The target is a PRC-barrel domain-containing protein.

Target sequence: MVETKVRAADIVGKQIISEETGRKFGMVSNVDFVSESGELLNIIVEQPTKHLGELNLKTDERGKTLIPFSAVKSVGDFVIISENELI

Starting minibinder sequence: MRLEGNVRDATGRPARVSAEIEIVRRERVGRNLYVALRLDLDVDGRRSRAAIQRLPFSGQWIVYAEGPDASAIEAFLDENFDEIEALLAQ

Computed backbone of the complex, before any changes:
């Protein structure tokens, strides 16, 4: 049973895995908090793999790849994302 | 929606917390619902902010609180989780 409530700080450092392919995308560097809206919009990725690079996702001002929270399927020992939810 | 209460943080220290809670985003993702809540909080007179977001597929909640009062805020949210979840059932 996965934890019902997850602190954003506890996501940092978890490996990011594709649900569809099982491929590694990198690790969570931090979460992207937008102070204007009060919303967490993105996961910021460190150590991105080539598989993530193939998706041509948006990057922040430092060039780090962003994965939207809407694509996250679950959080456990890994962060599982759906490639089908990436636009 | 407004909630308030007294809690103890992770170190056992008491805190008085009040929160204004607003749905910032409610969107359908496939057959599931993504929900984002903004919380504007007061912790013992100090203003603070938190975000709670429900992942559409697992139903897990991601809780974000920062600053020196993060522990008290997390305890407050844990104590009031049922009331917050009821807001989403409207």
């Amino acid at each position: 049973m996965v934890e019902t409530k997850v602190r954003a700080a506890d996501i940092v450092g978890k490996q990011i895995i594709s649900e569809e392919t099982g491929r590694k995308f990198g690790m969570v560097s931090n979460v992207d908090f937008v102070s204007e809206s009060g919303e967490l919009l993105n996961i910021i990725v460190e150590q991105p793999t080539k598989h993530l690079g193939e998706l041509n996702l948006k990057t922040d001002e430092r060039g780090k790849t962003l994965i939207p929270f809407s694509a996250v399927k679950s959080v456990g020992d890994f962060v599982i994302i759906s490639e089908n939810e990436l636009i | 929606m407004r909630l308030e209460g007294n809690v103890r943080d992770a170190t056992g220290r008491p805190a008085r917390v009040s929160a204004e809670i607003e749905i910032v985003r409610r969107e359908r993702v496939g057959r599931n619902l993504y929900v984002a809540l903004r919380l504007d909080l007061d912790v013992d007179g100090r203003r603070s902010r938190a975000a709670i977001q429900r992942l559409p597929f697992s139903g897990q909640w991601i809780v974000y609180a920062e600053g020196p009062d993060a522990s008290a805020i997390e305890a407050f949210l844990d104590e009031n989780f049922d009331e917050i979840e009821a807001l989403l059932a409207q």

Every structure and binding outcome here comes from computational prediction, not from measurement.

Problem: The first mutant combines F57D, S58R and I62N. In a binder loop, F57 contacts target K73 and E85, and S58 hydrogen-bonds to target K73's backbone. I62, on strand 5, rests against target V6, A8 and F69. True or false: these substitutions strengthen predicted binding.

Solution: False; predicted binding gets much weaker. No reliable complex emerges, though a polar asparagine plausibly suits that hydrophobic patch poorly. The starting design remains the parent sequence until a mutant improves on it.

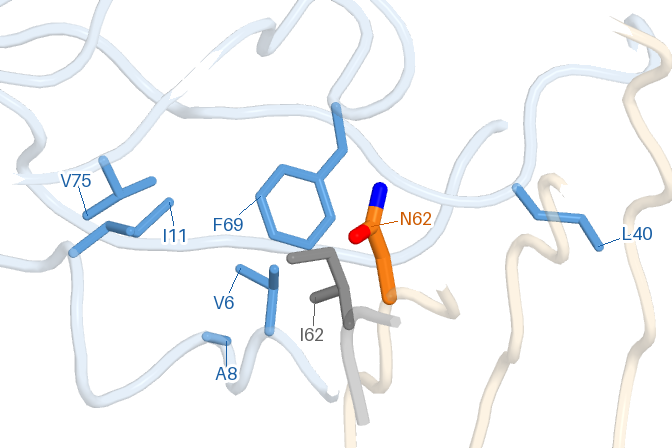
I62N (old side chain gray, new orange) beside target V6, A8 and F69 (blue). Each close-up shows one of several predicted models, with close polar atoms joined by dashes; a bond that most other predictions lack is treated as absent in the text.

Problem: Binder V29, on strand 2, grazes target E85. Q60, on strand 5, contacts target V2 and hydrogen-bonds to the target backbone at E3 and V75. What is the expected affinity change for V29Y with Q60K?

Solution: A decrease. Y29 leans on target E85, while K60 meets target T4 and keeps only the V75 hydrogen bond. Lysine cannot both donate and accept hydrogen bonds as glutamine does, which may contribute.

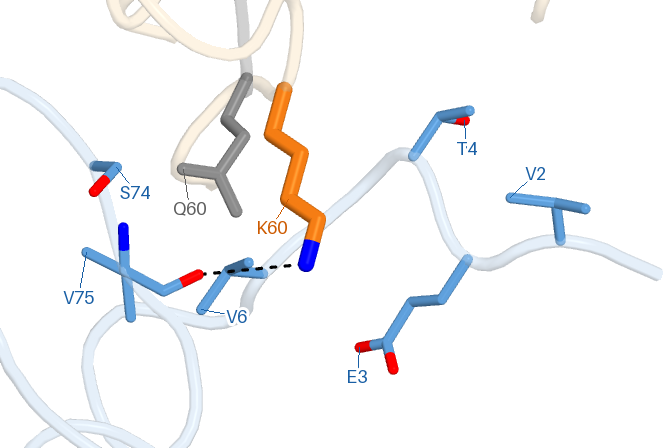
Q60K with target V2, E3, T4 and V75.

Problem: Binder I62 fills the target's V6, A8 and F69 patch, and F81, on helix 1, lies against target T4 and K5. Do I62W and F81D hurt predicted binding?

Solution: Yes, they hurt it. W62 additionally reaches target I11 and V75, while D81 only brushes target K5. Tryptophan may crowd the patch, or the lost helix packing may outweigh its added reach.

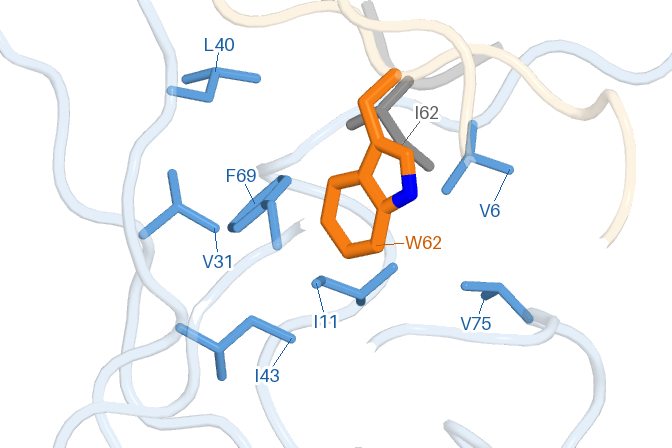
I62W among target V6, I11, F69 and V75.

Problem: Binder Q60 bonds to the target backbone, I62 occupies the hydrophobic patch, and E74, on helix 1, forms a salt bridge with target R7. How would you characterise the impact of Q60V, I62V and E74R on the bound state?

Solution: The modelled bound state is destabilised, and its geometry is uncertain. Likely costs are the loss of glutamine's hydrogen bonding, a smaller side chain in the patch and a positive charge facing target R7.

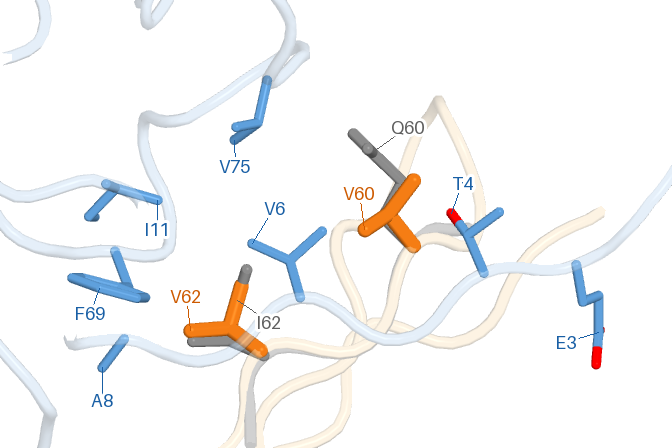
I62V and Q60V near target E3, V6, F69 and V75.

Problem: Binder loop residue P56 skims target S70 and V72. On strand 5, W61 pairs with the target backbone at T4 and V6 and covers target K5, while I62 sits in the patch. What verdict would you give P56F, W61N and I62F?

Solution: Unfavourable; predicted binding goes down. Without a dependable pose the cause is unclear, although replacing proline could loosen the loop and the other substitutions could disturb strand packing.

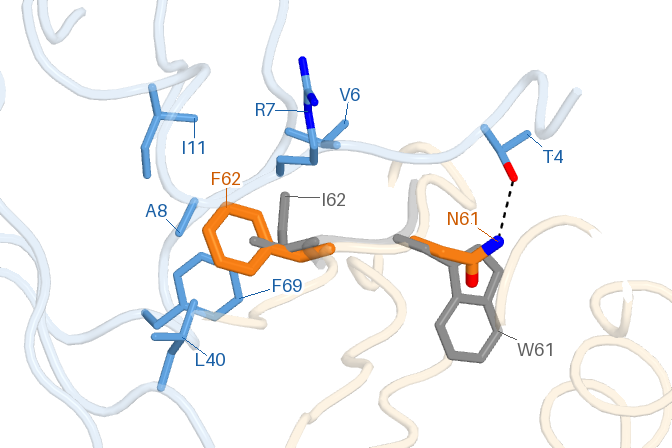
I62F and W61N near target T4, V6, A8 and F69.

Problem: Binder A51, on strand 4, touches target F33, S58 holds target K73's backbone, and F81 contacts target T4 and K5. True or false: A51F, S58H and F81W together strengthen predicted binding.

Solution: False; predicted binding is essentially unchanged. F51 lies against target S37 and G38 instead, H58 keeps one bond to target K73, and W81 still meets target K5. Gains and losses elsewhere appear to balance.

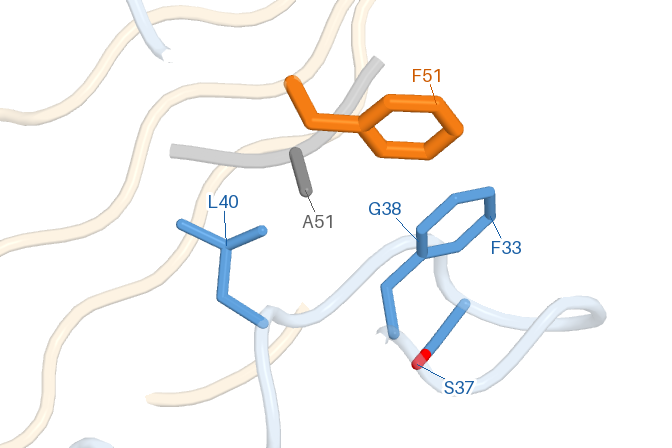
A51F with target F33, S37 and G38.

Problem: Binder V24, on strand 2, lightly contacts target S37 and E39. Q60 bonds to target E3 and V75, and D78, on helix 1, forms a salt bridge with target K5. What is the expected affinity change for the V24S, Q60K and D78Y mutant?

Solution: A decrease. S24 gains a hydrogen bond to target S37's backbone, but K60 lacks the bond to target E3. Y78 lies against target K5 and R7, probably a poor exchange for a charge pair.

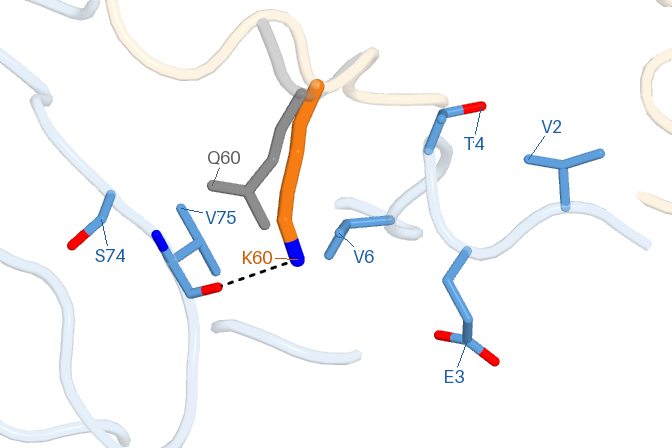
Q60K beside target E3, T4 and V75.

Problem: Binder S58 and Q60 grip the target backbone, the former at K73 and the latter at E3 and V75. Do S58E and Q60K hurt predicted binding?

Solution: No, it is essentially unchanged. Both new residues bond to target V75's backbone, and the binder shifts, bringing its V24 and A36 onto target L40. This rearrangement may offset any cost of Q60K, whose effect seems to depend on its partners.

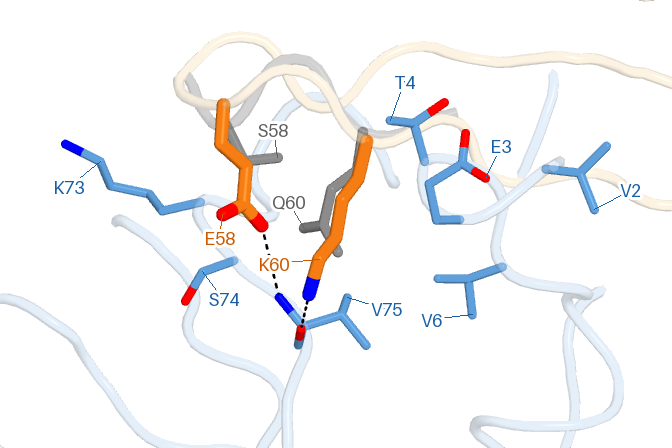
Q60K and S58E with target E3, K73, S74 and V75.

Problem: Neither binder E27, on strand 2, nor G59, on strand 5, makes lasting contact with the target. How would you characterise the impact of E27K and G59H on the bound state?

Solution: The modelled bound state is stabilised, and both substitutions enter the parent sequence. K27 forms a salt bridge with target E85, while H59 finds no steady partner. Reversing the charge near an acidic residue is the likelier explanation, though neither substitution is tested alone.

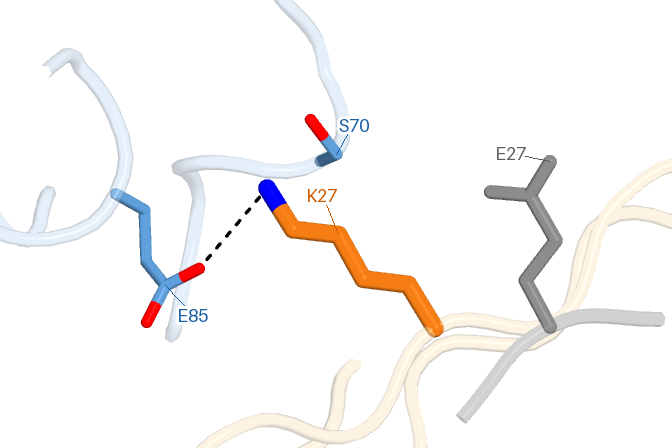
E27K with target S70 and E85.

Problem: In the new parent sequence, Y34, on strand 3, contacts target F69 and S70. L55, on strand 4, lies along target V72, K73 and S74, and E74 touches target R7. What verdict would you give Y34S, L55F and E74W?

Solution: Unfavourable; predicted binding goes down sharply. S34 loses touch with the target, F55 meets target V72 and V75, and W74 covers target K5 and R7. Binder S58 also loses its backbone pairing with target K73, suggesting that this edge of the interface loosens.

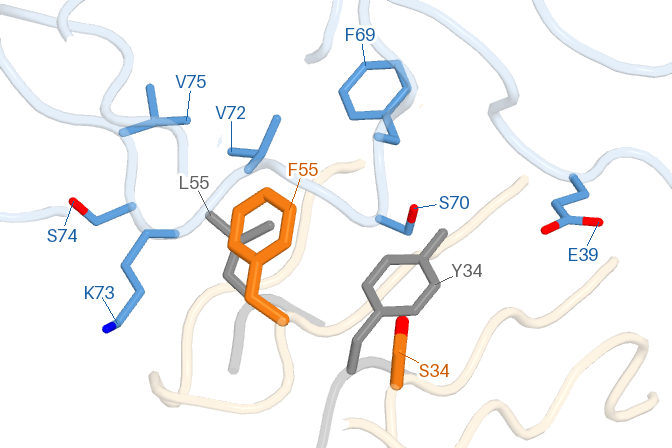
L55F and Y34S near target F69, S70, V72 and V75.

Problem: Binder V29 now rests on target E85, and P56 on target K73. True or false: V29T with P56V strengthens predicted binding.

Solution: False; predicted binding gets weaker. T29 scarcely reaches target E85, V56 has no stable contact, and binder L55 slips off target K73. Proline's rigid ring may help hold the loop in shape.

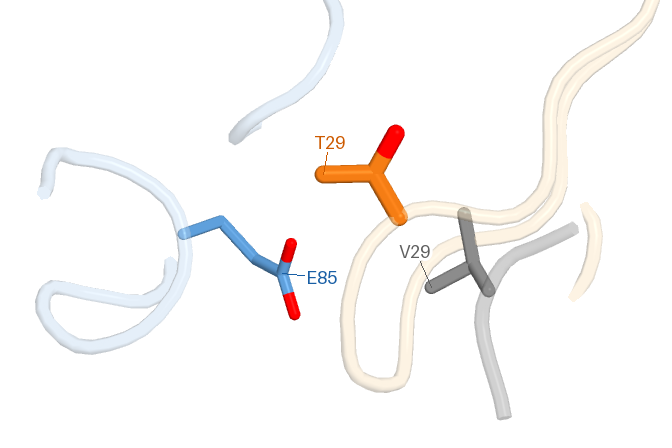
V29T beside target E85, with the old binder laid onto the new pose.

Problem: Binder W61 covers target K5, E74 meets target R7, and F81 touches target T4. What is the expected affinity change for the W61Y, E74R and F81N mutant?

Solution: A large decrease. Y61 keeps the backbone pairing but leaves target K5, which now hydrogen-bonds to N81. R74 brings positive charge close to target R7, and binder K27 loses its salt bridge. Repulsion and reduced packing may both contribute.

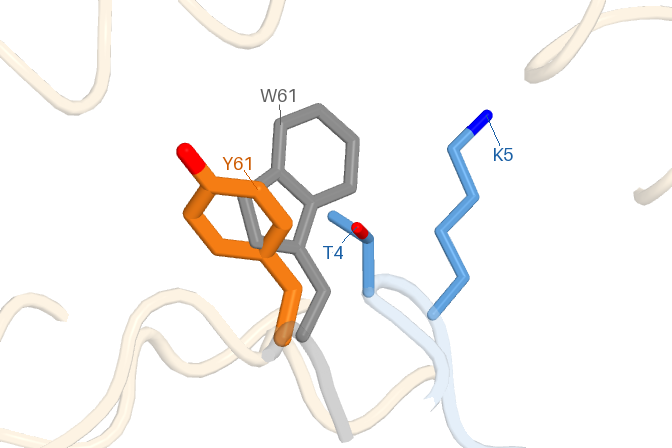
W61Y with target T4 and K5.

Problem: Binder F57 lies against target K73. On helix 1, L77 grazes target K5 and F81 contacts target T4. Do F57E, L77F and F81Y hurt predicted binding?

Solution: No, it is essentially unchanged. E57 forms a salt bridge with target K73 but also approaches target E19, so attraction and repulsion may cancel. F77 settles against target K5, while Y81 only skims target E3.

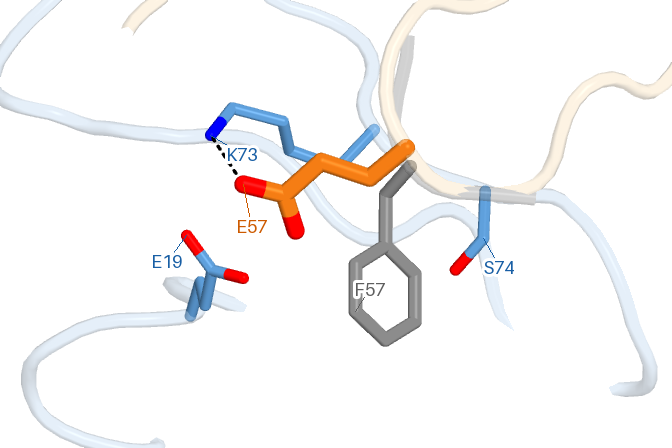
F57E with target E19, K73 and S74.

Problem: Binder L55 lines target V72, K73 and S74, and L77 brushes target K5. Y64, on strand 5, sits against target A8, F33 and L40. How would you characterise the impact of L55Y, Y64L and L77D on the bound state?

Solution: The modelled bound state is strongly destabilised. The binder shifts, Y55 meets target F69 and V72, and L64 leaves target L40 while reaching V31, D32 and L41. D77 gains a salt bridge with target K5, apparently too little to repay the disturbed hydrophobic fit.

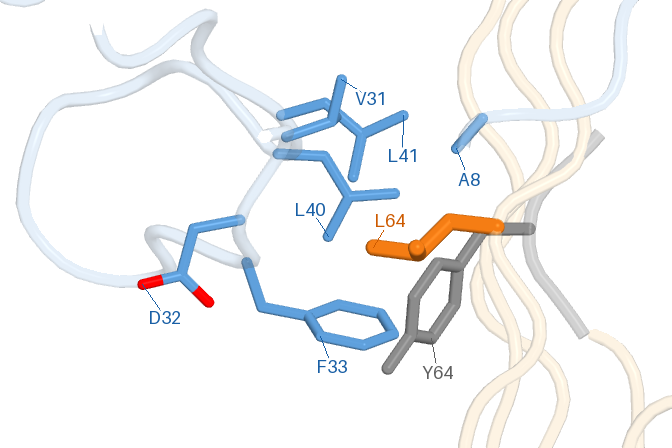
Y64L among target A8, V31, F33, L40 and L41.

Problem: Binder V24 contacts target E39, Q53 on strand 4 touches target F69, and F81 rests on target T4. What verdict would you give V24R, Q53N and F81H?

Solution: Favourable; predicted binding goes up, and all three join the parent sequence. R24 hydrogen-bonds to target S37's backbone. N53 contacts target L40 and F69 and bonds to the L40 backbone, as Q53 does in the starting design. H81 hardly reaches target K5. The bonds to the backbone plausibly help, but individual contributions cannot be separated.

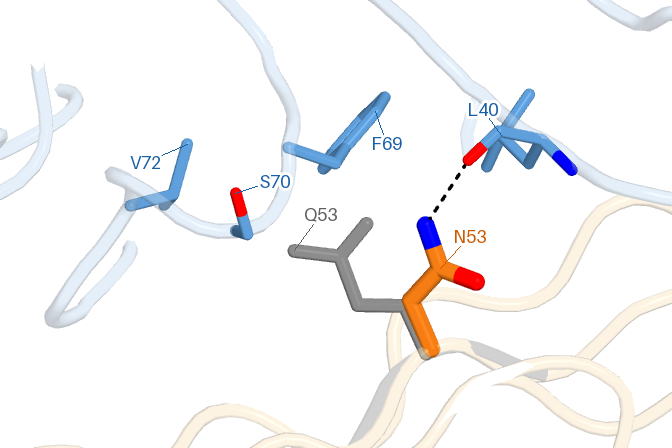
Q53N with target L40 and F69.

Problem: Binder R25, on strand 2, makes glancing contact with target E39, L41 and S70, as P56 does with target V72 and K73. True or false: R25T with P56D strengthens predicted binding.

Solution: False; predicted binding gets weaker. T25 hydrogen-bonds to target E39, D56 has no lasting partner, and binder K27 switches its salt bridge from target E85 to E39. That switch may be costly, as may losing proline.

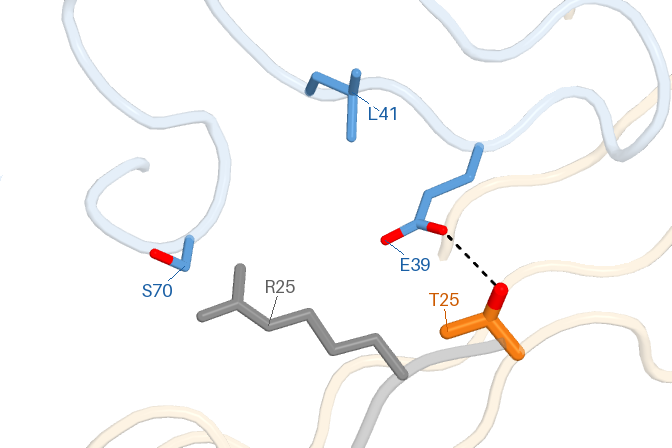
R25T near target E39, L41 and S70.

Problem: Binder R49, on strand 4, lies against target F33 and bonds to target S35's backbone, while F57 contacts target K73. What is the expected affinity change for R49K with F57Q?

Solution: None to speak of. K49 keeps the bond to target S35, and Q57 both touches and hydrogen-bonds to target K73. The replacements seem to do much the same work as the originals.

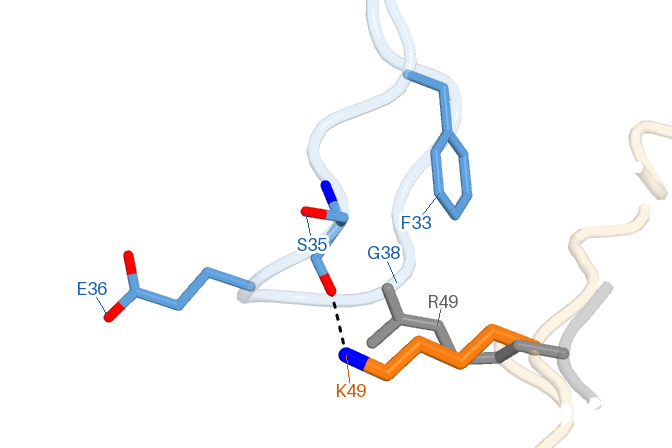
R49K with target F33 and S35.

Problem: Binder A51 sits against target F33, and H81 grazes target K5. Do A51G and H81F hurt predicted binding?

Solution: Yes, they hurt it badly. G51 leaves target F33 and merely brushes G38, F81 returns to target T4, and binder K27 loses its bridge to target E85. Glycine removes a packing methyl group and may loosen the strand, though restoring phenylalanine could also matter.

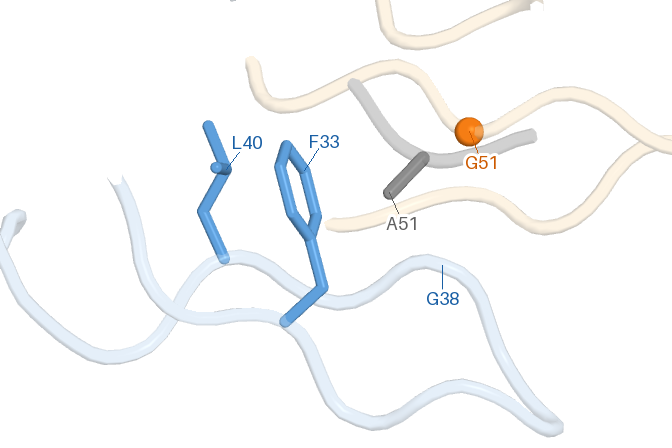
A51G beside target F33, G38 and L40.

The best design carries V24R, E27K, Q53N, G59H and F81H, and is predicted to bind far better than the start, with a confidently modelled interface.

Final sequence: MRLEGNVRDATGRPARVSAEIEIRRRKRVGRNLYVALRLDLDVDGRRSRAAINRLPFSHQWIVYAEGPDASAIEAFLDENHDEIEALLAQ

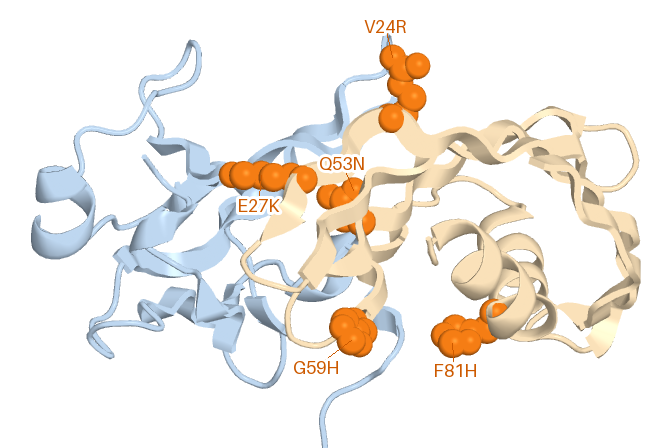
The final complex, with the target pale blue, the binder pale orange and side chains that differ from the start as orange spheres.

What does this target want from a binder? The predictions favour a strand that pairs with the target backbone at T4, V6 and A8, here through binder W61 and V63. Alongside, hydrophobic I62 and aromatic Y64 cover target V6, A8, F33, L40 and F69, supported by binder Y34, A51 and L55. Every mutant that replaces I62 fares worse, although always with other substitutions present.

Around this core, the predictions favour polar side chains that reach the target backbone, at binder positions 24, 49, 53, 58 and 60. They also favour complementary charges: binder K27 opposite target E85, and binder E74 and D78 opposite target R7 and K5. Binder position 57 tolerates glutamate or glutamine, and position 49 tolerates lysine.

Judging from these combined substitutions, the changes to avoid are reshaping the hydrophobic core, replacing binder P56, putting glycine at binder position 51 and setting a positive charge against target R7.